A tyrosine juts from one end of a helical strip on the target, a bacterial ABC transporter protein, or possibly one domain of it. An arginine sits beside it and another marks the far end, with a mostly nonpolar surface between them.

The target sequence is: MRFEKFAPQALALVVFCCTSMTGNAQQDDSPLAGTGITPNVIGFDDSASIDSETGEVRDPLMRLNRAVFAFNDVSYRYAIIPAARVYQRGIPAPVRTSVGNFFDNIKTPISFANHLLQVKPREAGVDVARFLINSTIGLAGLFDPATSMFDMERDETGLSETLMQYGAGHGTYIVLPFIGPSNVRDGSAMFVDGLLNPLAYVLDNPESAVVRVFDNFQEFAPQAEGYLTMRAESEDLYIFMRNLHLQGVQRDAAYQ

The starting design, a 64-residue minibinder, is: GFLEEFEKYYDRLMAGEDIDETFEEFLEMFDDYMNKTDDGEERMMYFIYFGIFLHSYIQLILHQ

Modelled complex:
Amino acid sequence: MRFEKFAPQALALVVFCCTSMTGNAQQDDSPLAGTGITPNVIGFDDSASIDSETGEVRDPLMRLNRAVFAFNDVSYRYAIIPAARVYQRGIPAPVRTSVGNFFDNIKTPISFANHLLQVKPREAGVDVARFLINSTIGLAGLFDPATSMFDMERDETGLSETLMQYGAGHGTYIVLPFIGPSNVRDGSAMFVDGLLNPLAYVLDNPESAVVRVFDNFQEFAPQAEGYLTMRAESEDLYIFMRNLHLQGVQRDAAYQ
Amino acid sequence: GFLEEFEKYYDRLMAGEDIDETFEEFLEMFDDYMNKTDDGEERMMYFIYFGIFLHSYIQLILHQ
Repeated sequence: MRFEKFAPQALALVVFCCTSMTGNAQQDDSPLAGTGITPNVIGFDDSASIDSETGEVRDPLMRLNRAVFAFNDVSYRYAIIPAARVYQRGIPAPVRTSVGNFFDNIKTPISFANHLLQVKPREAGVDVARFLINSTIGLAGLFDPATSMFDMERDETGLSETLMQYGAGHGTYIVLPFIGPSNVRDGSAMFVDGLLNPLAYVLDNPESAVVRVFDNFQEFAPQAEGYLTMRAESEDLYIFMRNLHLQGVQRDAAYQ
Repeated sequence: GFLEEFEKYYDRLMAGEDIDETFEEFLEMFDDYMNKTDDGEERMMYFIYFGIFLHSYIQLILHQ
């Protein structure tokens, strides 16, 4: 399960623009000296997540992050999870799947743009083919015949993956309102990807925001009970979810 | 009621000592009131005051 799937595109992340995210390349006396290549040119560094002196996780904004986490916890427990329960009880599973397919199809231009930026023309071509097939044969994206009839699996990507390919580290751990655990790279990328979301241009602002919030809600709804279980079983849910996020970010960087 | 408790915690928060402890105690008080009621208007009122308290707490930690 990827934490990026919990990130609604509707939230403004203006605060994140002020923080430096770049790591420094380090040069050494390797056999590759004189080629301009260093072992750590790309800039991701495990020490960005771990304080080298204590071995503990770096969380310089912890007090702010805990405050936002408390807001999210209250919002989940008293509003979002009760709504998710009603949605899952009142709406049959096949209809919920179609709703998810519809939003996945509308967001395909985001993956298309990012596959081009990653210089992946085959994957971008699959995005176009999937969009055309699912928008027509799939009845405006309610069904996914691109996958079921043509074996064209969705390869969802975004600006986070693009930036990571070009060497951007994840930056400081930050908890985003409603979204949860994130970092400066992923939060900034989510905001920019949201500008590519076609719903922002087809609907007026109040309606566009409501529909995009609903998209994130219906994505979260199947996981609502899992949140409550983790909350009940964890002594410090904040620490648990932070560490889970940072472990996932480290794994994603290793498989680049 | 809720407003008397809110004013108590808000005054403690603005006094500036032990603000993290004050925030945690406020969260417990907030949970108690939210669990006592099913009335949506009361819950919305509590949420609004929670937002005010949270905003003030965040301002204080940013100015430390």

The binder lays its second and third helices along this strip. Each trial alters the current lead, meaning the best design so far, and is compared with it. All structures and outcomes here come from computation, and none has been measured.

## Trial 1: F50Y

Binder Phe50, in helix 3, rests against target Phe71 and Val74, so what happens when F50Y adds a hydroxyl to its ring? The modelled interaction gets much weaker. Tyr50 keeps both neighbours and hydrogen bonds to the backbone of target Phe71, but the binder shifts. Accommodating a polar group in this greasy spot probably costs more than the bond returns.

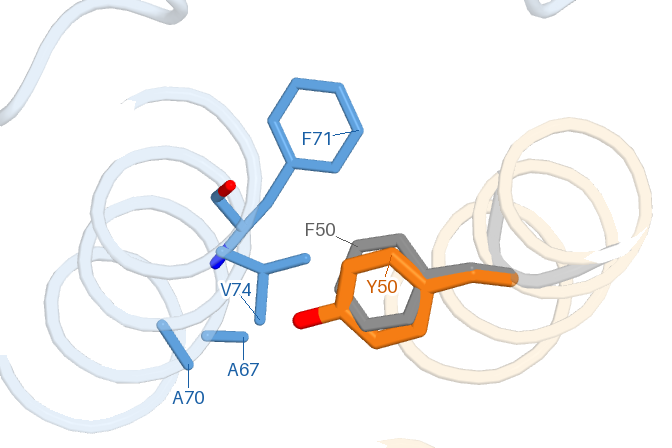
F50Y, with the old side chain in gray, the new one in orange, and target Ala67, Ala70, Phe71 and Val74 in blue. Only one of the repeated predictions is pictured each time, with dashes for its possible hydrogen bonds; some don't hold up in repeat predictions, and the text doesn't count them.

## Trial 2: L3E+G51L

What does L3E+G51L do, given that neither Leu3 in binder helix 1 nor Gly51 in helix 3 steadily touches the target? The pair is predicted to be beneficial, and this variant becomes the current lead. Leu51 now reaches target Phe71, while Glu3 makes no lasting contact. Leucine plausibly fills a gap and steadies the helix better than glycine, though neither substitution is tested alone.

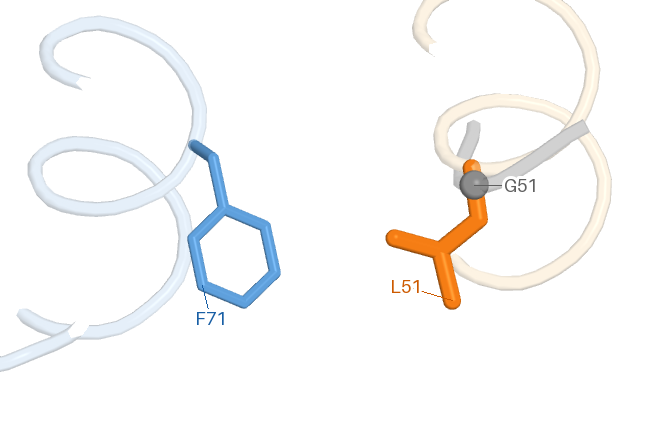
G51L beside target Phe71.

## Trial 3: L51F+I61D

In helix 3, binder Leu51 meets target Phe71 and binder Ile61 lies against target Arg63. How does L51F+I61D fare? It is predicted to be strongly deleterious. Asp61 forms a salt bridge with the arginine, but the binder moves and Phe51 contacts target Leu13 instead. Some contacts appear elsewhere, while others vanish, including binder Ile58 with target Ala67. Either the larger ring or the new charge could be disturbing the fit.

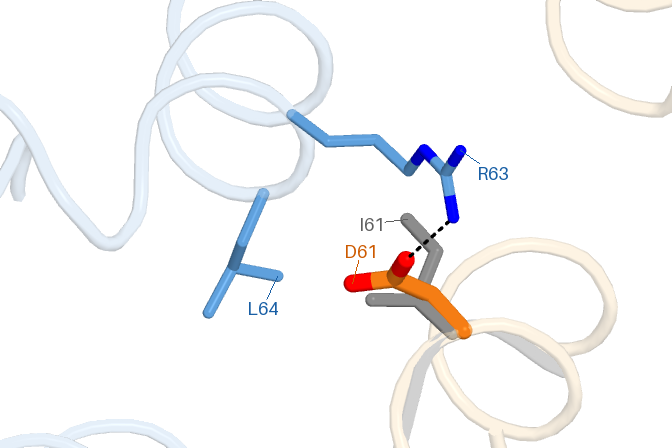
I61D with target Arg63 and Leu64.

## Trial 4: M34Y

Binder Met34, in helix 2, leans on target Tyr78. What if M34Y puts a ring there? The modelled interaction gets weaker. Tyr34 still meets the target tyrosine, and binder Asn35 gains a hydrogen bond to it, so the contacts offer no clear explanation. Flexible methionine may simply fit around the ring better.

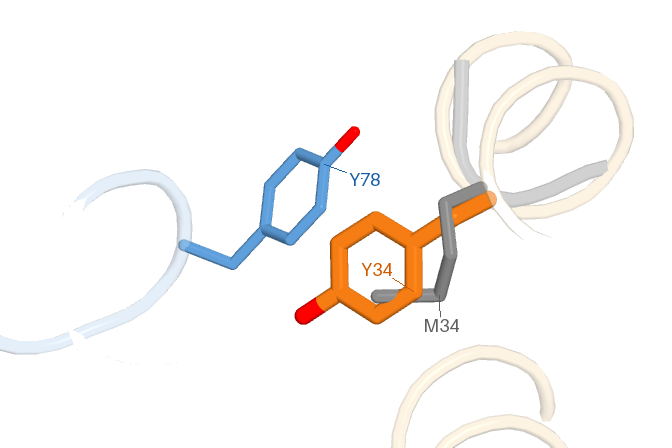
M34Y next to target Tyr78.

## Trial 5: M44P

What follows when M44P replaces binder Met44, a helix 3 residue with no steady target contact? The substitution is predicted to be neutral and is not kept. Pro44 also stays off the target, and the bond from binder Asn35 to target Tyr78 appears again. Proline usually disrupts helices, but may be tolerated near the start of this one.

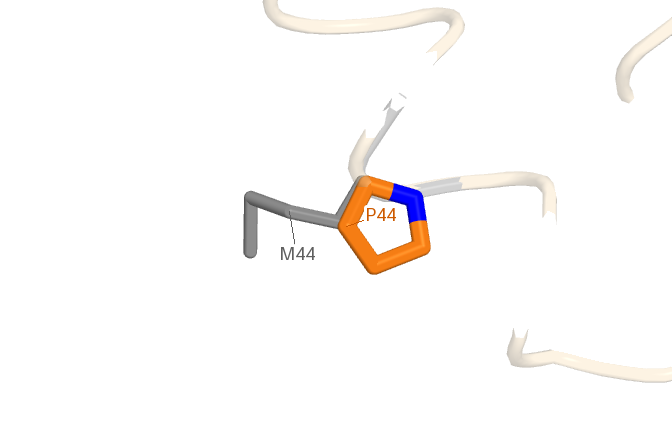
M44P, with no target residue close enough to draw.

## Trial 6: D20A

Binder Asp20, in helix 2, forms a salt bridge with target Arg63. What comes of trimming it with D20A? The modelled interaction becomes far weaker, and the binder can no longer be placed reliably on the target. Alanine cannot pair with arginine, which suggests that the bridge anchors this end of the interface.

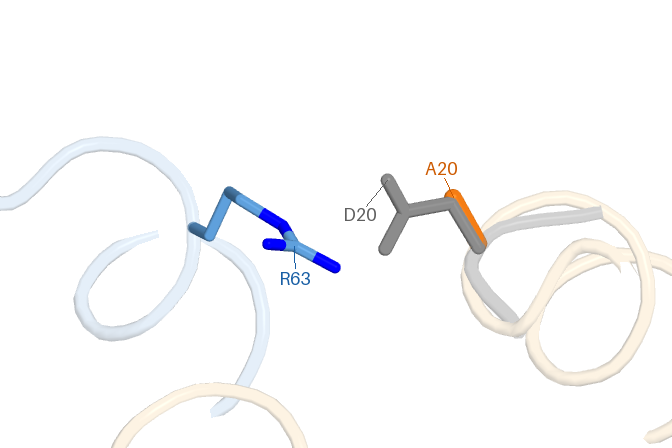
D20A, laid onto the earlier design's pose, near target Arg63.

## Trial 7: F23Y

Binder Phe23, in helix 2, covers target Ala67 and Ala70. How does the design respond to F23Y? The predicted effect is strongly deleterious. Tyr23 only grazes target Arg66 and the alanines, and binder Phe30 loses target Tyr78, although new contacts form elsewhere, including with target Phe3. Small alanines let a ring lie close, likely leaving little room for a hydroxyl.

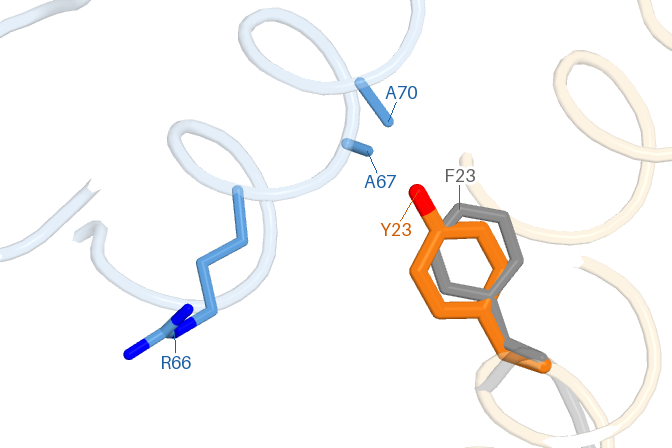
F23Y with target Arg66, Ala67 and Ala70.

## Trial 8: I19L+F50L

Binder Ile19, in helix 2, just brushes target Arg63, while binder Phe50 spans target Phe71 and Val74. Where does I19L+F50L take the design? The modelled interaction gets much weaker. Leu19 behaves much as isoleucine does, but Leu50 reaches only the valine. Losing the contact between aromatic rings is the likelier cause, though the paired substitutions leave that unproven.

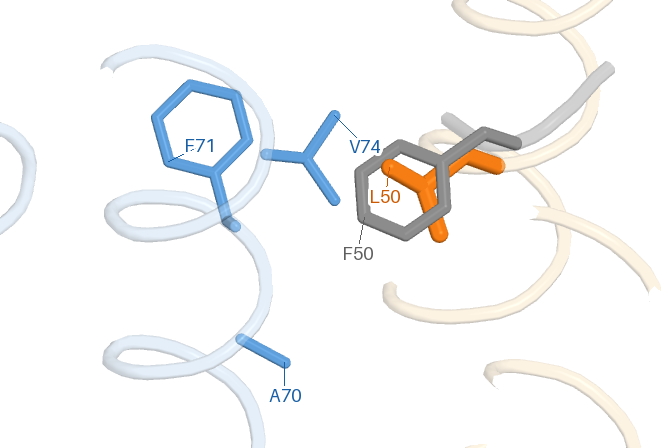
F50L facing target Ala70, Phe71 and Val74.

## Trial 9: Y9L

Binder Tyr9, in helix 1, has no lasting contact with the target. What is the effect of Y9L? It is predicted to be neutral, so the current lead stands. Leu9 makes no steady contact either, and the fold presumably accepts both side chains.

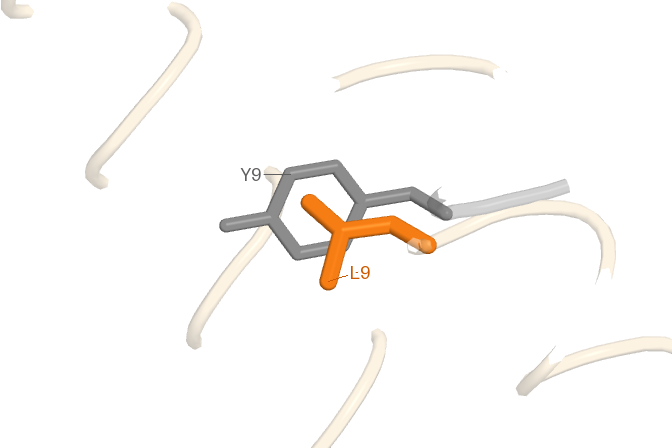
Y9L, with no target residue within drawing range.

## Trial 10: I48H

Binder Ile48 sits in helix 3 without steadily touching the target. What does I48H bring? The modelled interaction gets stronger, and the substitution joins the current lead. His48 has no regular partner on the target either, so the contacts do not explain the gain. An indirect effect on the binder's own structure is possible.

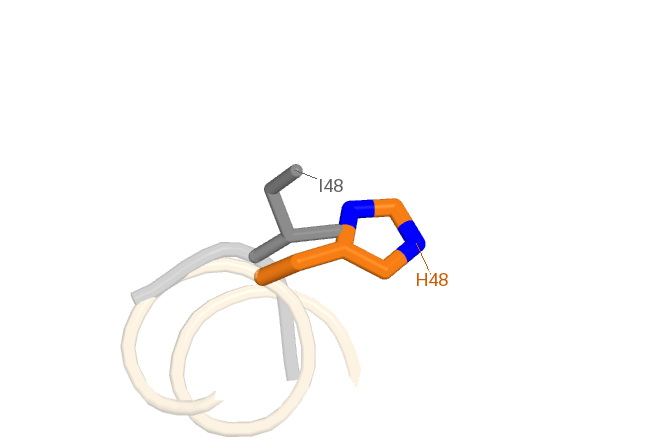
I48H, with no target residue near enough to show.

## Trial 11: N35V

In the current lead, binder Asn35 of helix 2 only skims target Tyr78. How does N35V compare? It is predicted to be deleterious. Val35 touches the ring just as lightly, leaving no obvious cause. Valine's branched side chain may sit poorly in this part of the helix, and it cannot make the hydrogen bond that asparagine shows in some variants.

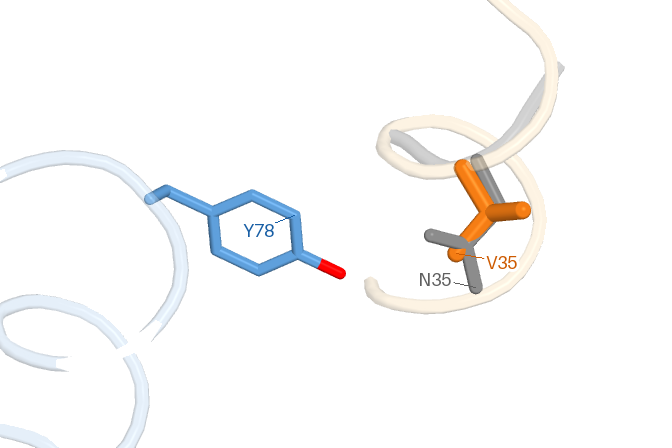
N35V near target Tyr78.

## Trial 12: D31F

Binder Asp31, in helix 2, makes a salt bridge with target Arg77 and a hydrogen bond to target Tyr78. What happens when D31F exchanges its charge for a ring? The result is a far weaker modelled interaction. Phe31 lies against target Val74, Arg77 and Tyr78, and the binder changes position. Nonpolar contact apparently cannot replace the polar links at this edge of the site.

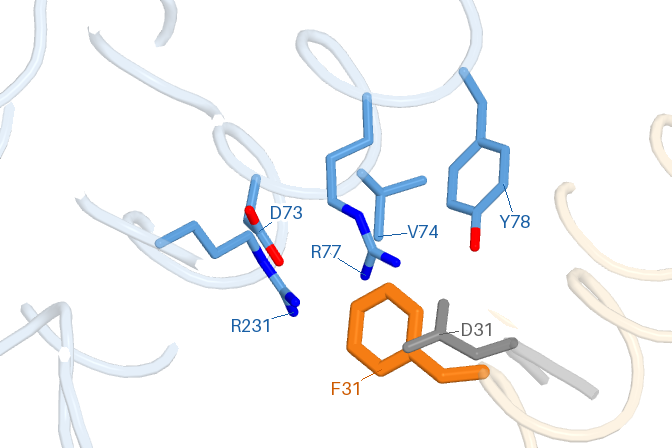
D31F among target Asp73, Val74, Arg77, Tyr78 and Arg231.

## Trial 13: F23Y with His48

The binder now carries His48, and its Phe23 still sits over target Ala67 and Ala70. What does F23Y do in this setting? It is again predicted to be strongly deleterious. Tyr23 makes only glancing contact with target Arg66, Ala67 and Ala70. With no contact changes elsewhere, the trouble seems local to the ring.

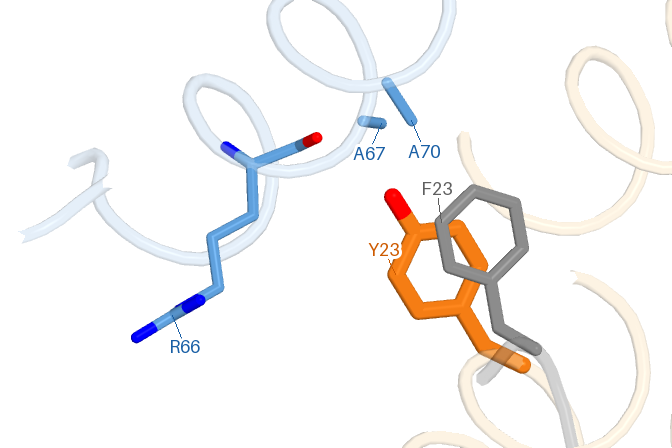
F23Y alongside target Arg66, Ala67 and Ala70.

## Trial 14: I19T

Binder Ile19 lies at the fringe of the interface, scarcely reaching target Arg63. What if I19T makes it smaller and polar? The modelled interaction gets stronger, and the substitution is carried forward. Thr19 hydrogen bonds to that arginine, probably reinforcing the neighbouring salt bridge from binder Asp20 in a way that neither isoleucine nor leucine can.

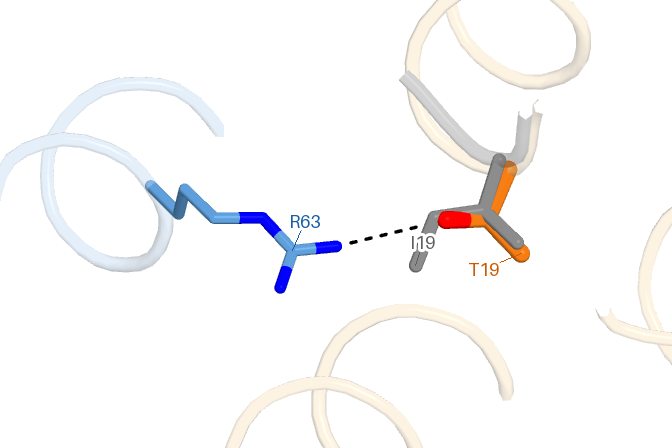
I19T beside target Arg63.

## Trial 15: F23Y with Thr19

With Thr19 one helical turn away, binder Phe23 continues to cover target Ala67 and Ala70. How does F23Y fare here? Once more the modelled interaction gets much weaker. Tyr23 hydrogen bonds to the backbone of target Arg66, while target Tyr78 gains a bond from binder Asn35 and loses binder Phe30. Close contact with the alanines is missing in every Tyr23 variant, making that loss the likely cause.

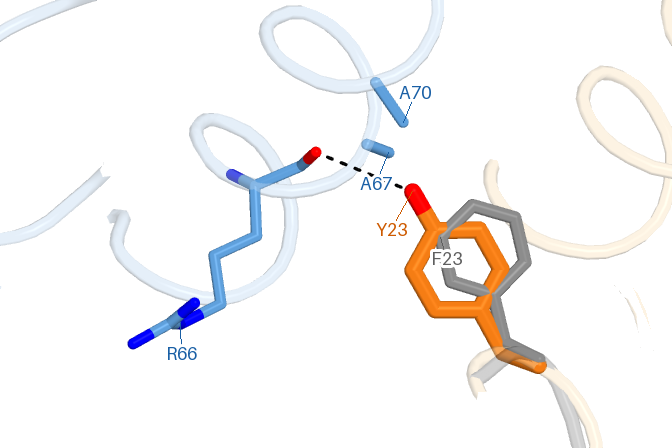
F23Y near target Arg66, Ala67 and Ala70.

## Trial 16: M34E+N35I

Target Tyr78 is in firm contact with binder Met34 and light contact with binder Asn35. What results from changing both with M34E+N35I? The pair is predicted to be strongly deleterious, and no dependable bound arrangement emerges. Glutamate puts a charge where a nonpolar side chain meets the ring, and isoleucine may share valine's drawbacks at position 35. Their separate effects are unknown.

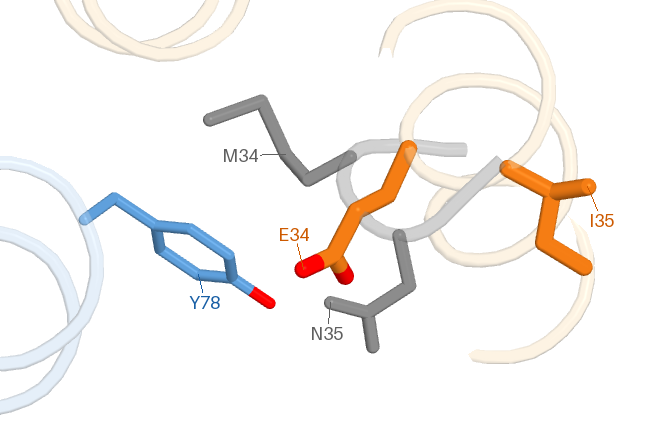
M34E+N35I, laid onto the earlier design's pose, with target Tyr78.

## What the target wants

The best design overall comes from trial 14 and carries L3E+I19T+I48H+G51L. Its modelled interaction is far stronger than that of the starting design, and its interface is predicted with confidence.

Its sequence is: GFEEEFEKYYDRLMAGEDTDETFEEFLEMFDDYMNKTDDGEERMMYFHYFLIFLHSYIQLILHQ

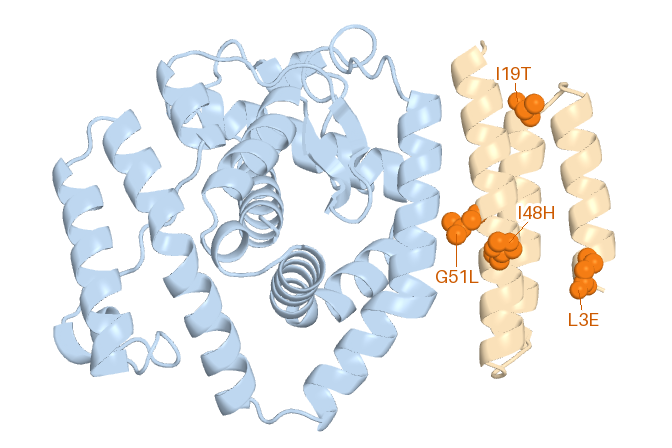
The whole final complex, with the target in pale blue, the binder in pale orange, and side chains that differ from the start as orange spheres.

The predictions favor a nonpolar centre held between polar ends. In the centre, binder Phe23 covers target Ala67 and Ala70, and binder Phe50 meets target Phe71 and Val74. Binder Leu51, introduced as part of a pair, adds cover for target Phe71. Binder Leu27, Phe30, Phe47, Leu54, Tyr57, Ile58 and Ile61 complete the surface, although none is varied alone.

At one end, target Arg63 is best served by an acidic residue at binder position 20 and a small hydrogen-bonding one at 19, with binder Gln64 also bonding to it. At the other, the predictions favor binder Asp31 against target Arg77 and Tyr78, supported by the binder's flexible, nonpolar Met34 and polar Asn35. Binder positions 9 and 44 appear more forgiving.

The predictions argue against adding hydroxyls to the binder's central phenylalanines, even when a new hydrogen bond results. They also disfavor tyrosine at binder position 34, valine at 35, and nonpolar replacements for the aspartates at 20 and 31.